# Substitutions in a minibinder against TrmJ

The target is the bacterial tRNA (cytidine/uridine-2'-O-)-methyltransferase TrmJ.

Target sequence: MNDVLGNIRVVLVGTLYHGNVGSACRAMANMGVKELVLAGPRLCDDAGEAARMAVHATDILTARREVASLAEAVSDCAFVVGTTARGGLYRQHVKTPREVAPELLRLASGGKVALVFGREDKGLSNDEIGLCTHLVRIPVHPDYTSLNLSQAVLLCCYELYSAMGVYEPPVEKSPPALAARKHKLADMWRAMLLQIGFMKADKADHMMQGVQRIFSRGVYSDDDVSILMGVARQADWAARHGGGVRPKGSTRSGGGHAAH

Starting binder sequence: SALEALADLTLAQIKARGLNLSDYKNYSDFKDVVMDKAERSDGAEGVIYIIIAVAIAVLAKDTYAGEGLSFDEKQDKMFARLARRS

Predicted structure:
């Protein structure tokens, strides 16, 4: 387990400045985190600033991926950890990096964990927060709440590095479900909930933000996802046919399945 | 039948969580409370609350299919029926 930090991916969303990218690379290298992805970078300054600020971490910078969106950046991650300065979107208490770090190390032994940092000016959007399995807030002095992007990266990576001595392996038998599968699950549930009249189209986005947060906390394994996808399929079928169970090929008398 | 099994399971899960359908005016009031409980719950418990609320909507749509009722009307009718059984 000496390489559990190898399963940690830093994702910078909508980043404005190359200098911050370079400084983030340096922070990552100092703490043993090596994988960087830029999701929809905007990058308004001199490109040479990244290399100058990265110093001896230029191999992290050079190896980085750039993708169009957060969803793409985390599609192969089982756990997505968002940083936020905002309160009131969910439960009253959001964990600090220190509080969450032992759990994140346990999760990283079983799958890829993304640490997600938002735009310098606006942070993460509500839709982007909805993709997160965990939310983390860095406590700062109440009279000065602005925190530089690279400082946030350093603090989160430090708490992971510092917690390495308390890591214990997980015991879950089914592998953790990847974000792409959880995203598909949410899409299937959105369609089903509309079909059965649980929610109306004009309120669906708001309702699904809550559903996604609940699923991100309570749906852990591939088996969990498969069960809930089955529920969505069965509920959708029942709603279209006025009752009964969706037919499944299961008997000696038939190999084919009736559609709908 | 699968619908009867779903209704029985749903009522059992509601009872296990100390909820009584008779305490709520209609499905919308019950749904609002259950979704708030889901948001406040950890782990799998939050998912179970969502499934409880969704199960009633499924039962309503299936049971009253073809009756010319709105979704809201079907849901309130099913809610009242389940409340009498609980």
């Amino acid at each position: 387990m000496n390489d559990v930090l190898g399963n940690i991916r830093v994702v910078l969303v909508g980043t404005l400045y190359h200098g911050n990218v370079g400084s983030a690379c340096r922070a990552m290298a100092n703490m043993g985190v090596k994988e960087l992805v830029l999701a929809g970078p905007r990058l308004c300054d001199d490109a040479g600033e990244a290399a100058r600020m990265a110093v001896h971490a230029t191999d992290i910078l050079t190896a980085r991926r750039e993708v169009a969106s957060l969803a793409e950046a985390v599609s192969d991650c089982a756990f997505v950890v968002g940083t936020t300065a905002r309160g009131g979107l969910y439960r009253q208490h959001v964990k600090t990096p220190r509080e969450v770090a032992p759990e994140l190390l346990r999760l990283a032994s079983g799958g890829k964990v993304a640490l997600v940092f938002g735009r310098e000016d606006k942070g993460l959007s509500n839709d982007e927060i909805g993709l997160c399995t965990h939310l983390v807030r860095i406590p700062v002095h109440p009279d000065y709440t602005s925190l530089n992007l690279s400082q946030a990266v350093l603090l989160c990576c430090y708490e992971l590095y510092s917690a390495m001595g308390v890591y214990e392996p997980p015991v879950e038998k089914s592998p953790p479900a990847l974000a792409a599968r959880k995203h598909k699950l949410a899409d299937m549930w959105r369609a089903m909930l509309l079909q059965i009249g649980f929610m109306k189209a004009d309120k669906a986005d708001h309702m699904m933000q809550g559903v996604q947060r609940i699923f991100s906390r309570g749906v852990y394994s591939d088996d969990d996802v498969s069960i809930l996808m089955g529920v969505a399929r069965q509920a959708d079928w029942a709603a279209r046919h006025g009752g009964g169970v969706r037919p499944k090929g299961s008997t000696r008398s038939g190999g084919g399945h009736a559609a709908h | 039948s699968a619908l009867e099994a779903l209704a029985d399971l749903t009522l059992a899960q509601i009872k296990a969580r100390g909820l009584n359908l008779s305490d709520y005016k209609n499905y919308s009031d019950f749904k609002d409370v259950v979704m708030d409980k889901a948001e406040r719950s950890d782990g799998a418990e939050g998912v179970i609350y969502i499934i409880i609320a969704v199960a009633i909507a499924v039962l309503a749509k299936d049971t009253y299919a073809g009756e010319g009722l709105s979704f809201d009307e079907k849901q309130d009718k099913m809610f009242a029926r389940l409340a009498r059984r609980s």

All structures and effects on binding described here are computed predictions, not measurements.

## A53I

The binder's A53, on helix 3, rests against the target's F198. What does A53I do to binding?

It reduces predicted binding, so the starting design remains the baseline. The mutant cannot be placed confidently on the target. Possibly a branched side chain needs more room than F198 leaves.

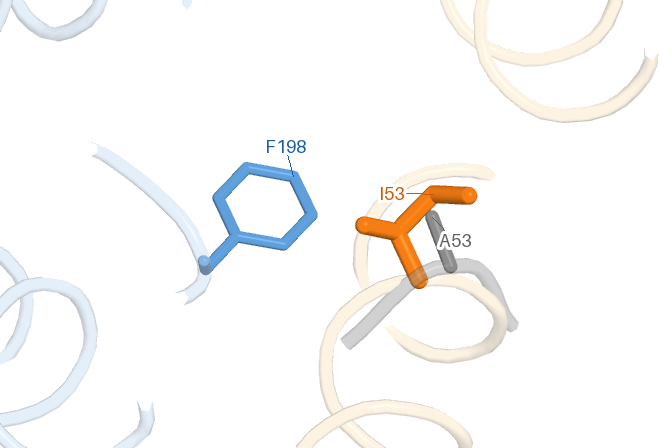
A53I overlaid on the baseline pose beside target F198, with the old side chain gray, the new one orange and the target blue. The close-ups each come from a single predicted structure, whose polar contacts are dashed; the text goes by what most predictions agree on, which may be fewer bonds.

## G46M

G46, on binder helix 3, only grazes the target's I214. Is G46M favorable or unfavorable?

Unfavorable, by prediction, and the substitution is dropped. No reliable bound arrangement emerges. Glycine has no side chain, so it may permit a close approach that methionine obstructs.

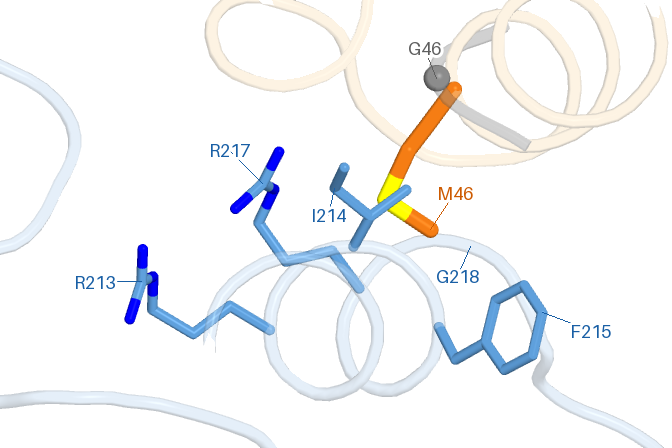
G46M overlaid on the baseline pose, with target R213, I214, F215, R217 and G218.

## K31Y

K31, on binder helix 2, lies against the target's F198 and hydrogen-bonds to its backbone. Is K31Y harmful or helpful?

Harmful, the prediction suggests, so lysine stays. The mutant's placement is uncertain, but a rigid tyrosine may be unable to reproduce the hydrogen bond that a flexible lysine makes.

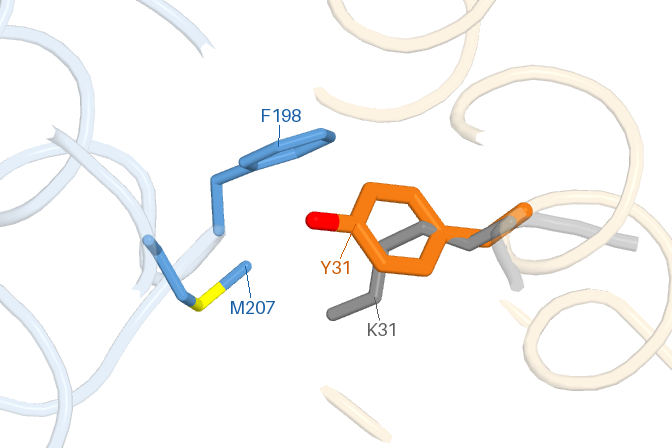
K31Y with target F198 and M207.

## L3A, S41W and D72Q

The binder's L3, on helix 1, brushes target G243, and its loop residue S41 brushes target R217. D72, on binder helix 4, forms a salt bridge with target K200. What follows from combining L3A, S41W and D72Q?

Predicted binding weakens, and none of them is kept. The modelled complex is too uncertain to show new contacts. Losing the salt bridge is a plausible cost, although no single substitution can be blamed.

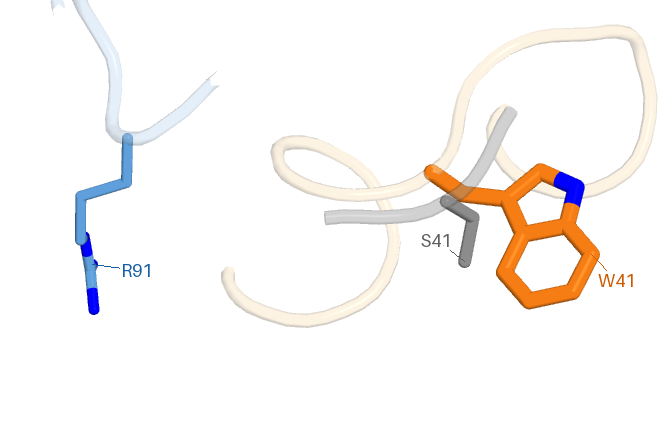
S41W with target R91.

## A44R, V47L and D62M

Along binder helix 3, A44 skims target G218, V47 meets target F215, G218 and L228, and D62 lies against target G242 and G243. Are A44R, V47L and D62M together favorable or unfavorable?

Strongly favorable for predicted binding, and this mutant becomes the baseline. R44 contacts target G218 and Y220 and forms a salt bridge with D224. L47 keeps valine's partners and adds target V219, while M62 settles against target A238.

Elsewhere, binder A38, E39 and I50 gain contacts with target I214, G210 and W189, respectively, and binder K61 loses its packing against target Q195. The new charge pair and added nonpolar contact may both help, but their contributions cannot be separated.

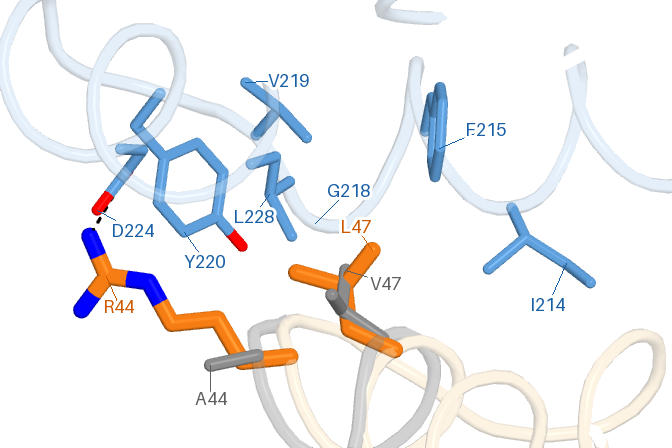
V47L and A44R with target I214, F215, G218, V219, Y220, D224 and L228.

## I51V

I51, on binder helix 3, makes only glancing contact with target W189 and L228. Does I51V help or harm?

It is predicted to harm binding, so isoleucine stays. Valine, shorter by one carbon, has no consistent contact with the target. Isoleucine may help seal the edge of the interface, though such light contacts do not fully explain the loss.

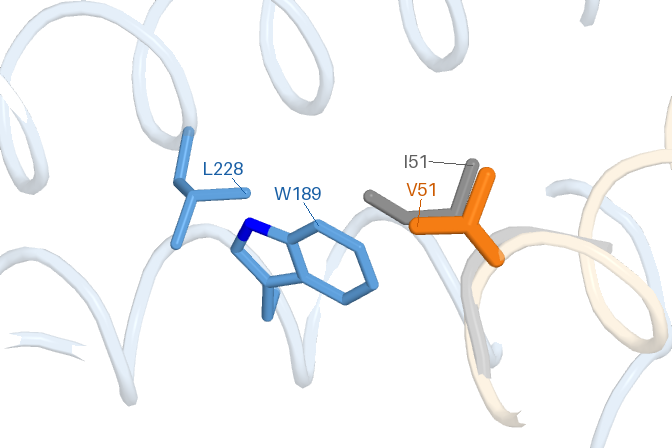
I51V with target W189 and L228.

## V54D

V54, in the middle of binder helix 3, nestles among target M192, L193 and F198. How does binding respond to V54D?

It falls sharply in the prediction, and the baseline stands. No dependable pose is found. The likely problem is that aspartate would have to shed water and bury its charge among hydrophobic side chains that offer nothing in return.

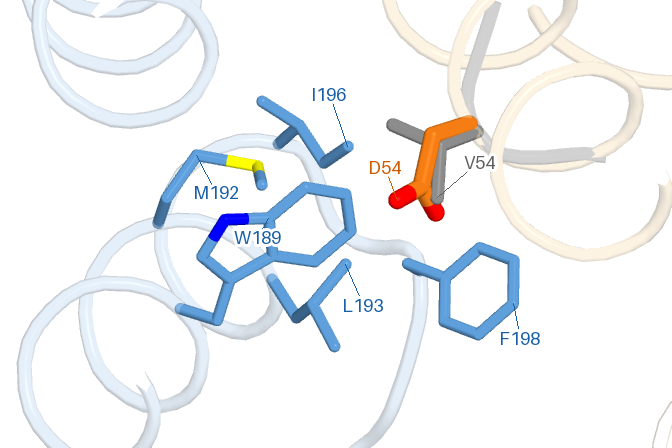
V54D overlaid on the baseline pose, with target W189, M192, L193, I196 and F198.

## A53L

The baseline still has A53 on helix 3, next to the target's F198. Is A53L favorable or unfavorable?

Highly unfavorable, as computed, so alanine is retained. As with isoleucine, the binder has no well-defined position on the target. Both replacements are hydrophobic and larger than alanine, which suggests that space is the constraint here.

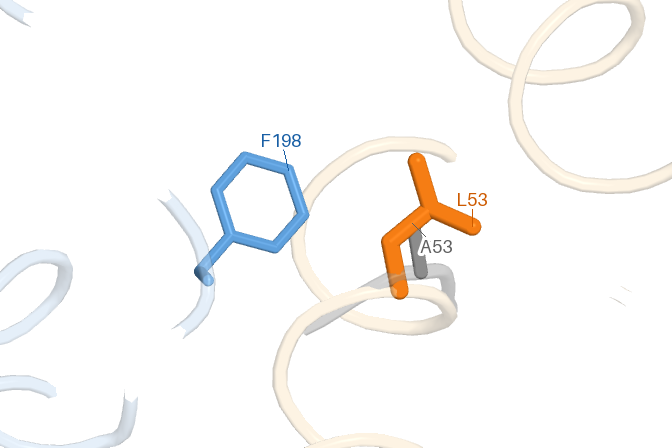
A53L with target F198.

## I50F

I50, on binder helix 3, touches target W189, V211 and I214. Is I50F harmful or helpful?

Helpful, according to the prediction, and it joins the baseline. F50 keeps those partners and also reaches target L193, F198 and F215. Its neighbors adjust: binder I51 and V54 gain contact with target W189, V54 loses target M192, and binder L47 trades target G218 and V219 for I214. Phenylalanine probably extends into this hydrophobic pocket better than isoleucine, which branches close to the backbone.

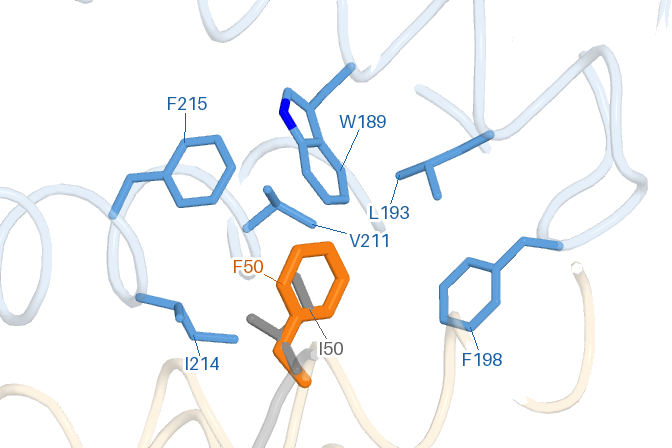
I50F with target W189, L193, F198, V211, I214 and F215.

## F50L

The binder's F50 now spans target W189, L193, F198, V211, I214 and F215. What is the consequence of F50L?

Predicted binding is essentially unaltered, and the baseline keeps F50. Leucine holds on to target W189, V211, I214 and F215 but gives up L193 and F198. Binder L47 and V54 regain target V219 and M192, respectively, while binder R44 loses a hydrogen bond to target G218 and binder I51 loses target W189.

An aromatic ring therefore seems unnecessary. Leucine and phenylalanine both reach target F215, which isoleucine does not, and that reach may matter more.

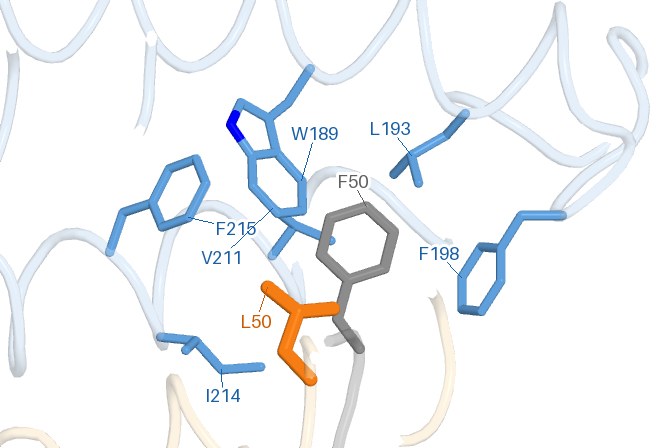
F50L with target W189, L193, F198, V211, I214 and F215.

## E39D

E39, on binder helix 2, touches target G210 and I214, forms a salt bridge with R213 and has a backbone hydrogen bond to R217. Is E39D favorable or unfavorable?

Neither; it looks neutral in the prediction, and E39 stays. D39 loses the packing but keeps the hydrogen bond and pairs with both target arginines, R213 and R217. The extra salt bridge may offset the lost contact, or either acid may simply suit this positive patch.

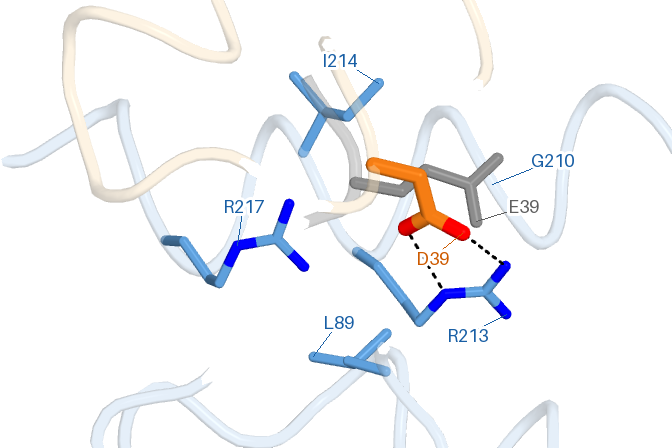
E39D with target L89, G210, R213, I214 and R217.

## V58Y

In the baseline, V58 on binder helix 3 scarcely reaches target I196. Does V58Y harm or help?

It is predicted to help and is carried forward. Y58 lies against target I196 and A235, although binder S41 loses a backbone hydrogen bond to target R217. The larger side chain probably closes a gap that valine leaves open.

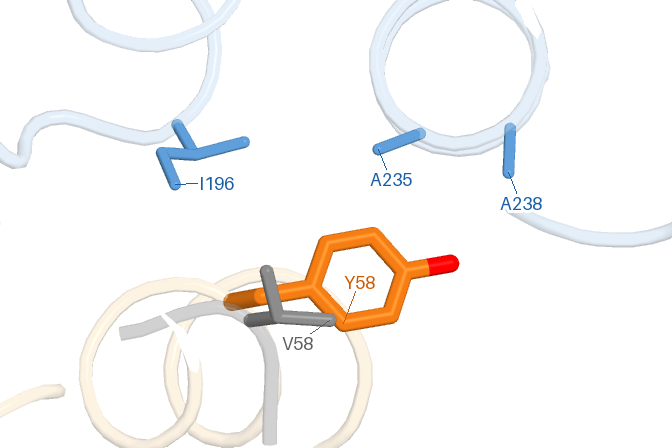
V58Y with target I196, A235 and A238.

## S41Y

The binder's loop residue S41 now has only marginal contact with target R217. What does S41Y mean for binding?

Little change is predicted, so serine remains. Y41 makes a backbone hydrogen bond to target R217, but its ring finds no steady packing partner, which may be why the added bulk brings no benefit.

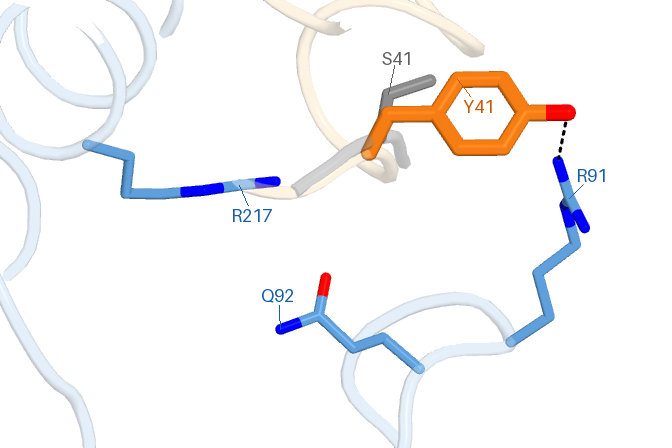
S41Y with target R91, Q92 and R217.

## Y58F

The binder's Y58 sits against target I196 and A235. Is Y58F, which removes its hydroxyl group, favorable or unfavorable?

Neither, as far as the prediction shows, and Y58 is kept. F58 retains both partners and adds target A238, while binder A38 and S41 gain backbone hydrogen bonds to target R217. The advantage over valine thus seems to come from the ring, with little owed to the hydroxyl.

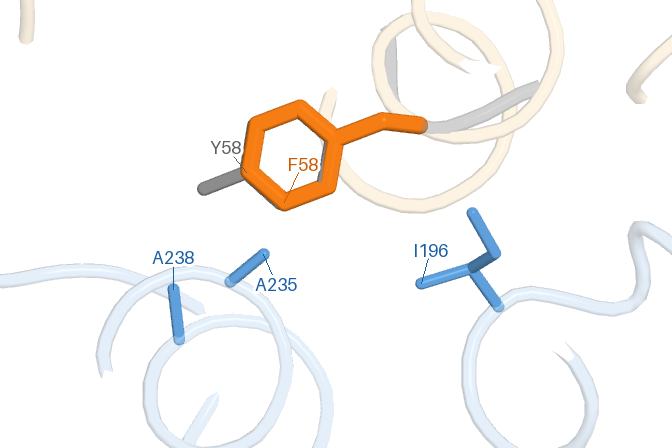
Y58F with target I196, A235 and A238.

## The design with A44R, V47L, I50F, V58Y and D62M

The best design overall carries these five substitutions, all on helix 3. Its predicted binding is far better than that of the start, and its interface is modelled with confidence.

Final binder sequence: SALEALADLTLAQIKARGLNLSDYKNYSDFKDVVMDKAERSDGREGLIYFIIAVAIAYLAKMTYAGEGLSFDEKQDKMFARLARRS

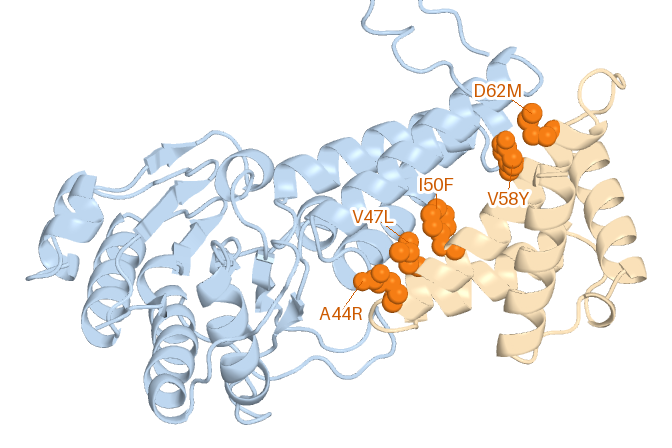
The whole final complex, with the target pale blue, the binder pale orange and the side chains that differ from the start as orange spheres.

## What TrmJ wants from a binder

The predictions favor a hydrophobic face on binder helix 3, sized to fit the target surface around W189, L193, I196, F198, I214 and F215. Binder position 50 does well with phenylalanine or leucine, position 58 with tyrosine or phenylalanine, and position 51 with isoleucine over valine. R44, L47 and M62 are favored as a group.

Around that core, the best model pairs binder R44 with target D224, binder D72 with target K200, and an acid at binder position 39 with target R213. Binder K31 and Q75 hydrogen-bond to the target backbone at F198 and G197, respectively.

The predictions argue against enlarging the binder's G46 or A53, replacing K31 with tyrosine, or burying an acid at position 54. Extra hydrophobic bulk appears to pay only where the target has room for it and a nonpolar surface to meet it.